Client: The target is the copper chaperone CopZ from Alkalibaculum: MKKTRLCIDGIVDKETQDRVIHQLYNMNGIREAQLSSDKQAIEVIYDEKTSSEEINNHLQNNGYKIFK

The starting antibody Fv, numbered sequentially along each chain, is: VH: EVQLVESGGGLVQPGGSLRLSCAASGFDIEQFPMHWVRQAPGKGLEWVASIDPDEGDTYYADSVKGRFTISADTSKNTAYLQMNSLRAEDTAVYYCARLVRGVTSYYGFYYWGQGTLVTVSS VL: DIQMTQSPSSLSASVGDRVTITCRASQSIDDDLAWYQQKPGKAPKLLIYSASYLFSGVPSRFSGSRSGTDFTLTISSLQPEDFATYYCQQIDTGLYTFGQGTKVEIK

In silico complex, binder last:
């Protein structure tokens, strides 16, 4: 199990946060995705079927801008 | 890695008591509600009890209310189900489970233990 | 409490068949419904959440839908690994009521 933190442009509203979480679960290999406790990012737990690069590419290909 | 491991099942007489444990790893149980779900042999799933980490609120199915008590020991990262006044209809495999959630709602039980069998028989 | 009435209780089907399972809530639960698959001796596996979203790793032949308080799980082309028992569950009220299950058996 690996973990990554995704800082996404426009993540401040709950509707956008929900859409990002739904988008992540469309991928294979995602075990859990949730809003961070500070509400600044989505924390993602994933397995060997994907990678942090694939997760970032998936979100960018679906219109989300990922920061650092 | 999130894991849930139940223990404490066994054979007990009607009217007896048994305490189940759910040892959690990979997360802190003080940050997530913990749940018990049971399944009688050849039967469907039945939610039994939940404990909310906020203020320690507990919730029970009508079938066990007053007889079962859910609790948590955060220092051992373990939830418990104390079962008193056991009846034959309490015979089941008991699972502990944890939800996954979105921002505004819970999604469902993704994390399950392997289950522990409780048999209530004379 | 919310009652979840699931039908049918069992069905027999062949590989490649389209299978439809329904679940009715006794009152409105919005989209707060999950579907599970369970094989003998195993814990349930989350398939669908929020009535219609596939959980990660679930094959696209599974789909969920809602019409009012009626919810449907569809398997578009049944595979050998799909012979199992399926449960719906309401997540809305904190009492987490399950339907009684649907056993899908090989014909």
């Amino acid at each position: 199990m690996k973990k990554t933190r995704l800082c996404i442009d426009g993540i401040v509203d709950k509707e956008t946060q929900d859409r990002v979480i739904h988008q992540l679960y469309n991928m294979n290999g995602i075990r859990e995705a949730q809003l961070s406790s500070d509400k600044q990012a989505i924390e993602v737990i994933y397995d060997e079927k994907t990678s942090s690069e694939e997760i970032n590419n998936h979100l960018q290909n679906n219109g989300y801008k990922i920061f650092k | 890695e999130v894991q849930l491991v139940e223990s404490g099942g066994g054979l007990v007489q009607p009217g007896g008591s048994l305490r189940l444990s759910c040892a959690a790893s990979g997360f802190d149980i003080e940050q997530f509600p913990m749940h018990w779900v049971r399944q009688a042999p050849g039967k469907g799933l039945e939610w039994v009890a939940s404990i909310d980490p906020d203020e320690g609120d507990t919730y029970y199915a009508d079938s066990v209310k007053g007889r079962f008590t859910i609790s948590a020991d955060t220092s051992k990262n373990t939830a418990y189900l104390q079962m008193n006044s056991l009846r034959a209809e309490d015979t089941a495999v008991y699972y502990c489970a944890r939800l996954v959630r979105g921002v505004t709602s819970y999604y469902g039980f993704y994390y399950w233990g392997q289950g522990t069998l409780v048999t209530v028989s004379s | 409490d919310i009652q979840m009435t699931q039908s049918p209780s069992s069905l027999s089907a062949s590989v490649g068949d389209r299978v439809t399972i329904t679940c009715r809530a006794s009152q409105s639960i919005d989209d707060d419904l999950a579907w599970y698959q369970q094989k003998p001796g195993k814990a349930p596996k989350l398939l669908i959440y929020s009535a219609s979203y596939l959980f990660s790793g679930v094959p696209s032949r599974f789909s969920g839908s809602r019409s009012g308080t009626d919810f449907t799980l569809t398997i578009s082309s049944l595979q050998p690994e799909d012979f199992a028992t399926y449960y719906c569950q309401q997540i809305d009220t904190g009492l987490y009521t399950f339907g009684q299950g649907t056993k899908v058996e090989i014909k």

Consultant: All structures and outcomes here are computed predictions, plausible but unconfirmed by measurement.

Client: The first step is VH Y107H/Y110T with VL I91S. VH Y107 lies against target I21, H22 and Y25, and VH Y110 against target R31. VL I91 has no lasting contact. What happens?

Consultant: It ranks lower, and the model cannot place it reliably. Two smaller side chains probably cover the target less well, though the edits cannot be judged separately.

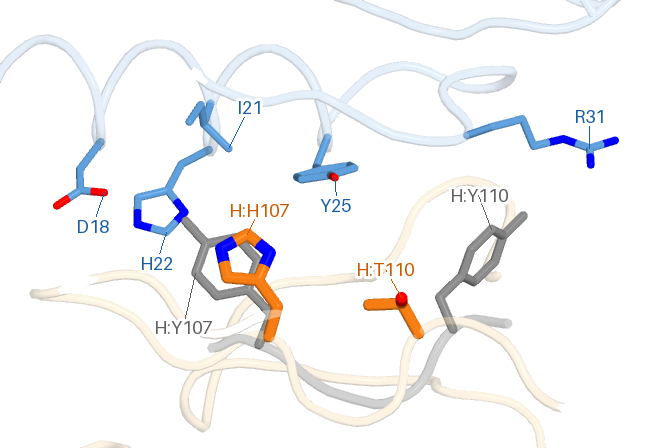
VH Y107H/Y110T overlaid on the earlier pose near target I21, H22, Y25 and R31, with old side chains gray, new ones orange and target residues blue. Only one of the repeated predictions is pictured each time, with dashes for its possible hydrogen bonds; the discussion ignores those that don't recur across predictions.

Client: What about VH F32H with VL Y53D? VH F32 grazes target E32 and Q34, while VL Y53 rests on target H22.

Consultant: The modelled interface deteriorates, leaving the pose uncertain. Aspartate may be too short to replace a ring against target H22.

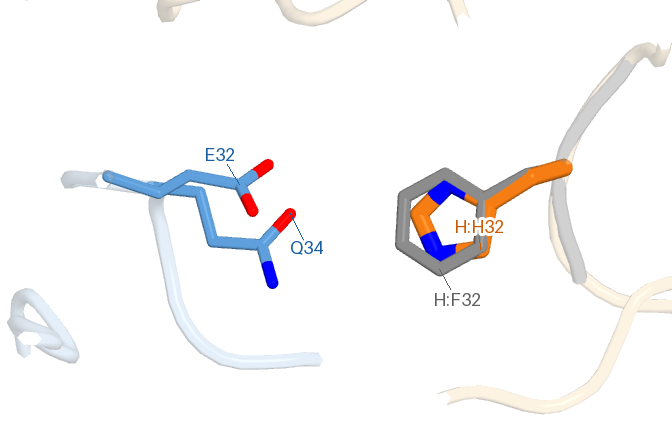
VH F32H overlaid near target E32 and Q34.

Client: And VH Y110E with VL Y53D/F55L? The old rings meet target R31, H22 and Y25, respectively.

Consultant: This ranks lower, without a dependable pose. Glutamate could in principle pair with target R31, but losing three aromatic contacts may outweigh that.

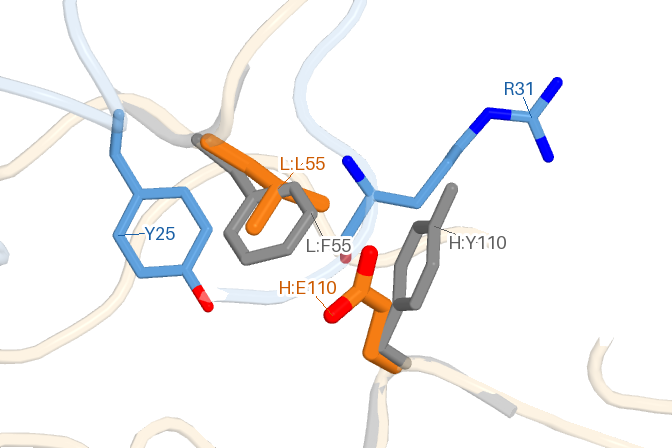
VH Y110E and VL F55L overlaid near target Y25 and R31.

Client: Suppose VH Y107N/Y110T replaces the tyrosines touching target I21, H22, Y25 and R31?

Consultant: The variant ranks lower and has no settled placement. Small, polar asparagine is probably a poor substitute for a ring spanning that helix face.

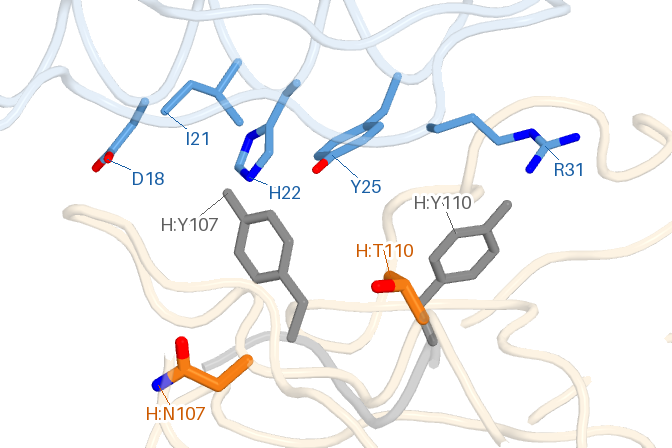
VH Y107N/Y110T near target I21, H22, Y25 and R31.

Client: Next is VH F32Y/Y110G/Y111F. VH F32 brushes target E32 and Q34, VH Y110 contacts target R31, and VH Y111 hydrogen-bonds to target E32.

Consultant: The modelled interface deteriorates, and its geometry is unclear. Glycine might loosen CDR-H3, but any of the edits could be responsible.

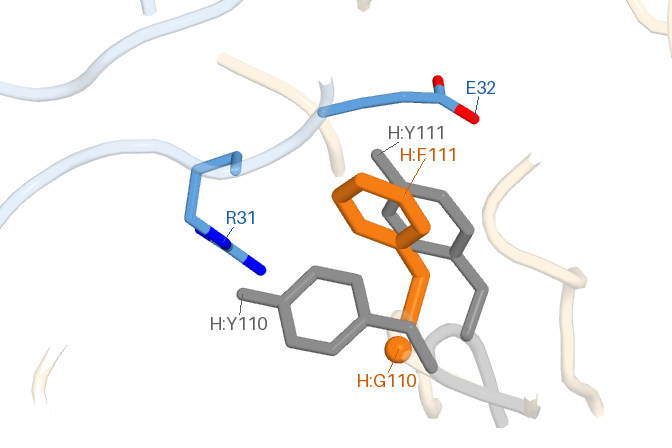
VH Y110G/Y111F near target R31 and E32.

Client: How does VH V100N/V103Y fare? VH V100 touches target E32. VH V103 sits against target K14, Q17 and D18, its backbone hydrogen-bonding to D18.

Consultant: It ranks lower, with no trustworthy pose. Tyrosine may crowd the helix, or asparagine may sacrifice useful nonpolar contact.

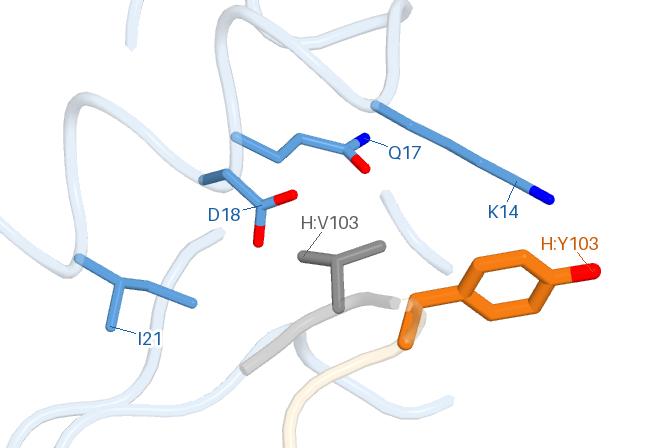
VH V103Y overlaid near target K14, Q17 and D18.

Client: Consider VH Y110W with VL L54Y/S56W. VH Y110 meets target R31, and VL L54 skims target Y25. VL S56 touches target Y25 and I30 and hydrogen-bonds to the backbone of target M27, G29 and I30.

Consultant: The design ranks lower and cannot be positioned with confidence. Serine's small hydroxyl fits into that target loop, where tryptophan probably cannot.

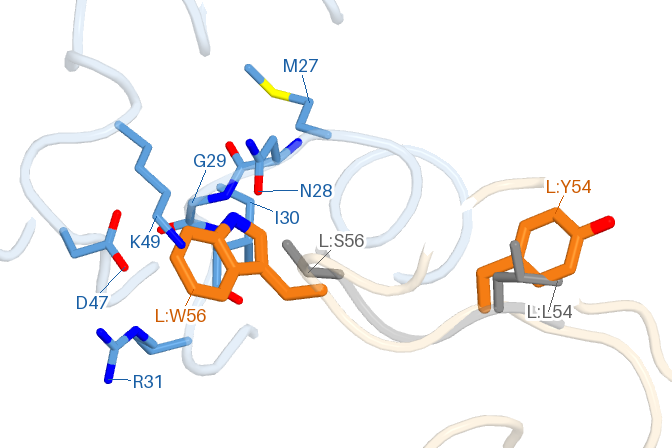
VL L54Y/S56W overlaid near target M27, G29 and I30.

Client: What of VH G102P with VL L54N/F55D? VH G102 lightly contacts target D18 and I21. VL L54 grazes target Y25, and VL F55 presses against it.

Consultant: The modelled interface deteriorates, with no clear pose. Aspartate puts a charge where rings met, and proline may distort CDR-H3.

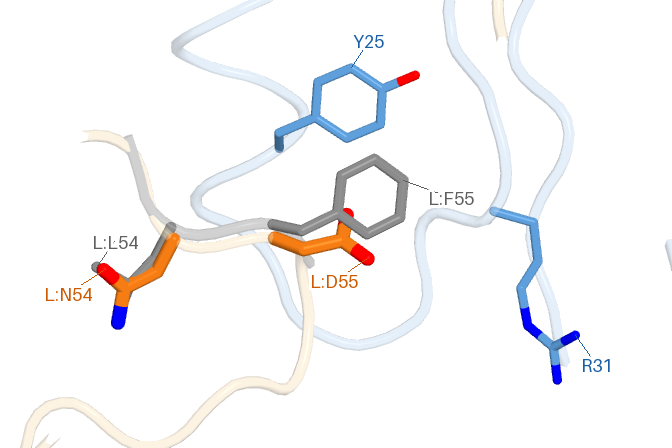
VL L54N/F55D overlaid near target Y25 and R31.

Client: Now VH V100I with VL G94S/L95P. VH V100 lies against target E32, and neither CDR-L3 residue keeps a target contact.

Consultant: This ranks far higher and becomes the working design. VH I100 still touches target E32, the new VL residues remain off the interface, and VH Y107 gains a hydrogen bond to target D18. Better filling by isoleucine or a stiffer CDR-L3 might help, but the contacts hardly explain so large a gain.

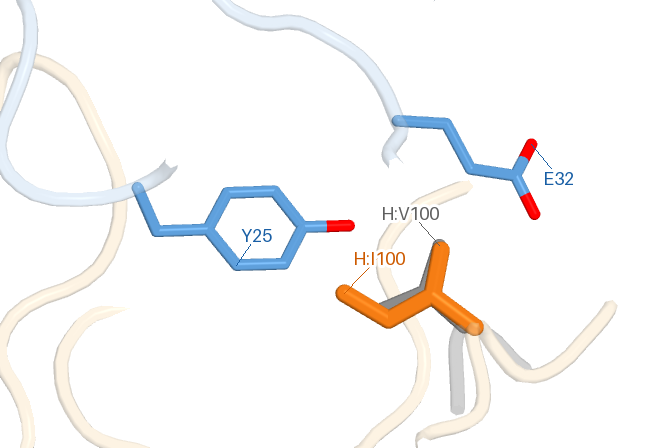
VH V100I near target Y25 and E32.

Client: From there, what about VH V103R/T104Y with VL S56L? VH V103 contacts target K14, Q17, D18 and L35. VH T104 touches target K14 and hydrogen-bonds to D18, while VL S56 bonds to the target loop's backbone.

Consultant: The modelled interface deteriorates sharply, and the pose becomes doubtful. All three side chains grow in places that seem tight, and leucine lacks serine's hydroxyl.

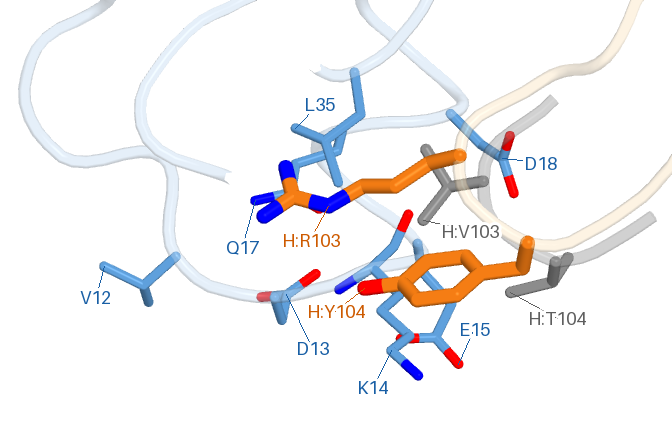
VH V103R/T104Y overlaid near target K14, Q17, D18 and L35.

Client: And VH R98E/G102A/Y110F? VH R98 forms a salt bridge with target E32, VH G102 brushes target D18, and VH Y110 rests on target R31.

Consultant: It ranks far lower, lacking a reliable placement. The likeliest cause is the charge reversal, which would repel target E32.

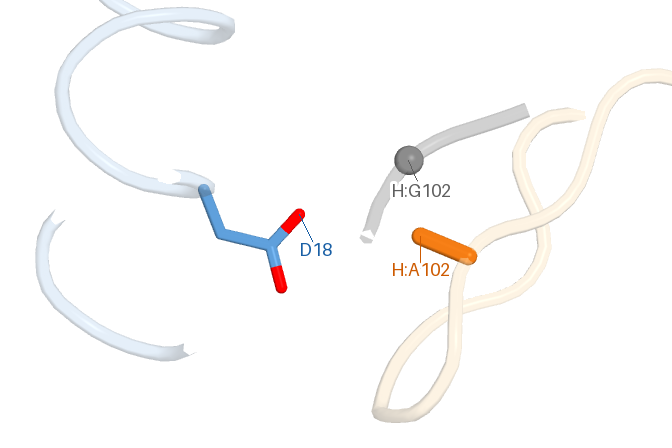
VH G102A overlaid near target D18.

Client: What comes of VH R101P/Y110D? VH R101 only skims target A33 and Q34, and VH Y110 meets target R31.

Consultant: The modelled interface deteriorates badly, with no convincing pose. Proline may bend CDR-H3 unfavorably, and an acid near target R31 brings no evident rescue.

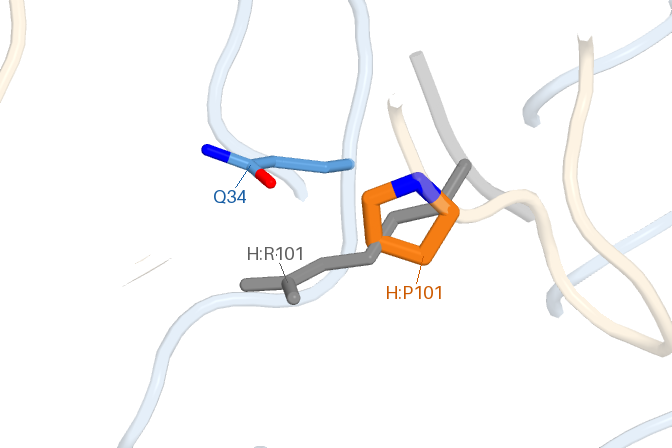
VH R101P overlaid near target Q34.

Client: Take VH Y110A with VL L54P/F55Y. VH Y110 contacts target R31, VL L54 grazes target Y25, and VL F55 lies against Y25.

Consultant: That ranks higher, so the working design takes all three edits. VL Y55 keeps the ring contact and hydrogen-bonds to the backbone of target R31. The backbone of VH A110 also bonds to target R31, while VL P54 skims target Y25 and N26. VH I100 now reaches target Y25, and VH Y111 reaches target R31. The new hydroxyl, perhaps given room by alanine, plausibly outweighs the losses: VH V103's bond to target D18 and contact with L35, and VH T104's contact with target K14.

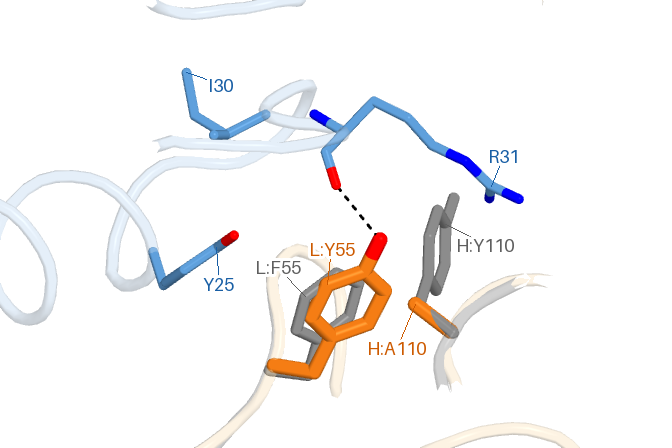
VL F55Y and VH Y110A near target Y25, I30 and R31.

Client: How about VH V103H/A110S? VH V103 sits against target K14, Q17 and D18, and the backbone of VH A110 bonds to target R31.

Consultant: The variant ranks much lower, its placement unresolved. Histidine may be too bulky at VH 103, as tyrosine and arginine may be, though serine could contribute.

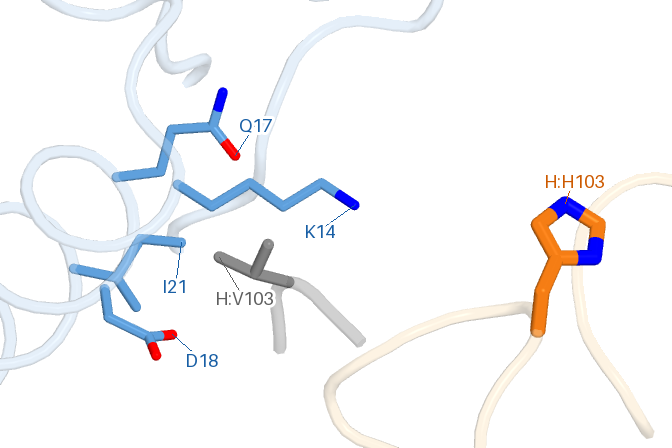
VH V103H overlaid near target K14, Q17 and D18.

Client: Then VH A110Y/Y111D with VL Y49L? VH A110 bonds to target R31, and VH Y111 touches R31 and bonds to target E32. VL Y49, in the framework, contacts target H22 and Y25 and hydrogen-bonds to H22.

Consultant: The modelled interface deteriorates greatly, and no firm pose emerges. Aspartate probably repels target E32, and leucine offers neither a ring nor a hydroxyl to target H22.

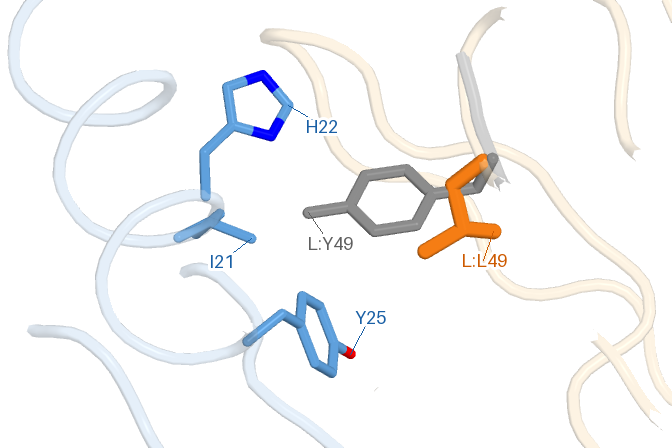
VL Y49L overlaid near target I21, H22 and Y25.

Client: What does VH R101Y/V103G do? VH R101 brushes target A33 and Q34, while VH V103 contacts target K14, Q17 and D18.

Consultant: The ranking is essentially unchanged, and the working design stays. VH Y101 merely grazes target I21, A33 and Q34. VH G103 gives up valine's packing but bonds to target D18 through its backbone. VH T104 gains hydrogen bonds to D18 and contact with target K14, which seems to offset the loss.

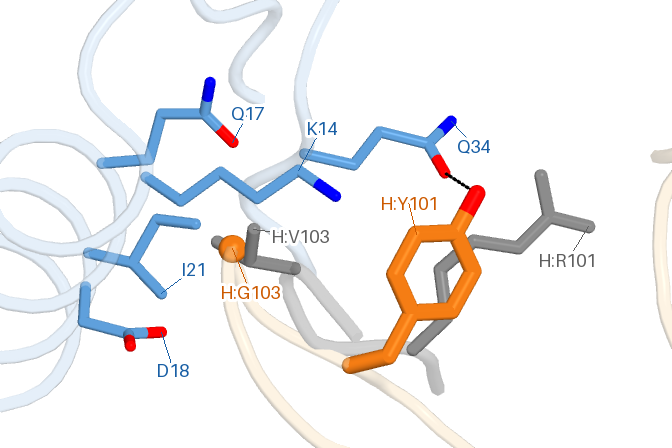
VH R101Y/V103G near target K14, Q17, D18, I21 and Q34.

Client: And VH R101N/Y111F? VH R101 skims target A33 and Q34, and VH Y111 touches target R31 and hydrogen-bonds to E32.

Consultant: The modelled interface improves, and both edits join the working design. VH F111 lies against target R31 and E32, so the hydroxyl appears dispensable, while VH N101 stays peripheral. VH V103 regains its backbone bond to target D18 and VH T104 its contact with target K14, though VH A110 loses its bond to target R31. A slight reseating of CDR-H3 may explain the gain.

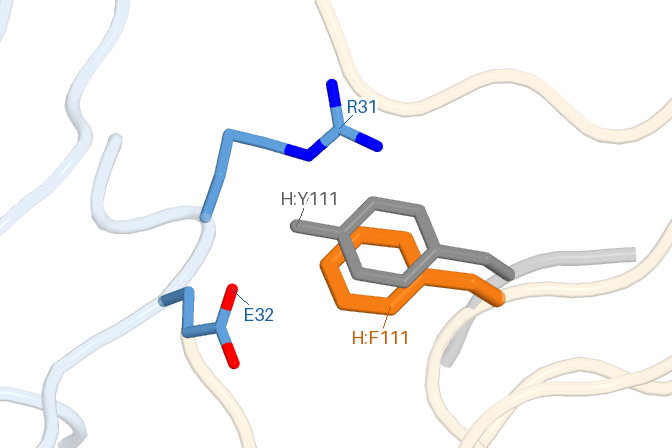
VH Y111F near target R31 and E32.

Client: What about VH F32L/R98D? VH F32 now rests on target Q34, and VH R98 pairs with target E32.

Consultant: It ranks far lower. Neither new residue holds a target contact, and VH V2 replaces VH E1 against target M1. As with glutamate, an acid at VH 98 forfeits the salt bridge, which probably matters most.

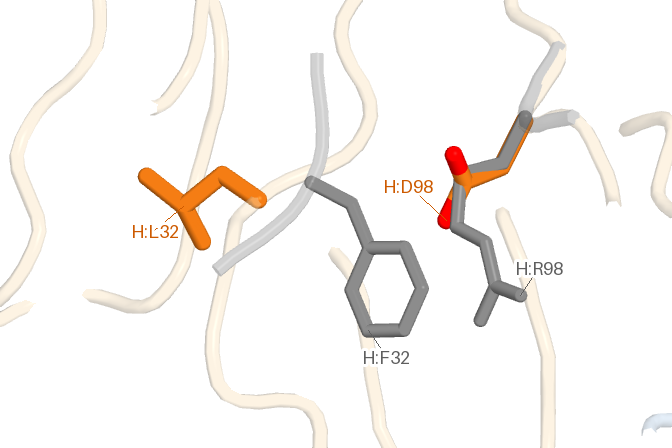
VH F32L/R98D with the old binder overlaid on the new pose, and no target residue close enough to draw.

Client: Which design is best overall?

Consultant: The working design, with VH V100I/R101N/Y110A/Y111F and VL L54P/F55Y/G94S/L95P, ranks far higher than the start, and its interface is confidently predicted: VH: EVQLVESGGGLVQPGGSLRLSCAASGFDIEQFPMHWVRQAPGKGLEWVASIDPDEGDTYYADSVKGRFTISADTSKNTAYLQMNSLRAEDTAVYYCARLINGVTSYYGFAFWGQGTLVTVSS VL: DIQMTQSPSSLSASVGDRVTITCRASQSIDDDLAWYQQKPGKAPKLLIYSASYPYSGVPSRFSGSRSGTDFTLTISSLQPEDFATYYCQQIDTSPYTFGQGTKVEIK

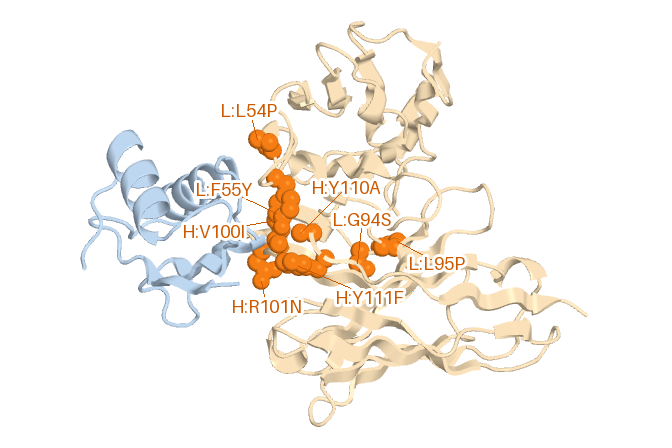
The whole final complex, with the target pale blue, the binder pale orange and side chains that differ from the start as orange spheres.

Client: So what does this target want from a binder?

Consultant: The predictions favor aromatic rings around the helix face of target I21, H22 and Y25, supplied by VH Y107 and VL Y49, Y53 and Y55. Several tyrosine hydroxyls also find partners: target D18 for VH Y107, target H22 for VL Y49, and the backbone of target R31 for VL Y55.

At the target's strand, they favor positive VH R98 opposite E32, with nonpolar VH I100 and F111 alongside and room for alanine at VH 110. Small residues suit the close approaches: valine or glycine at VH 103 and threonine at VH 104 near target K14 and D18, and serine at VL 56 against the target loop.

They disfavor acids facing target E32, bulk at VH 103 or VL 56, and loss of the rings around target H22 and Y25. Because every step combines edits, these preferences remain inferences.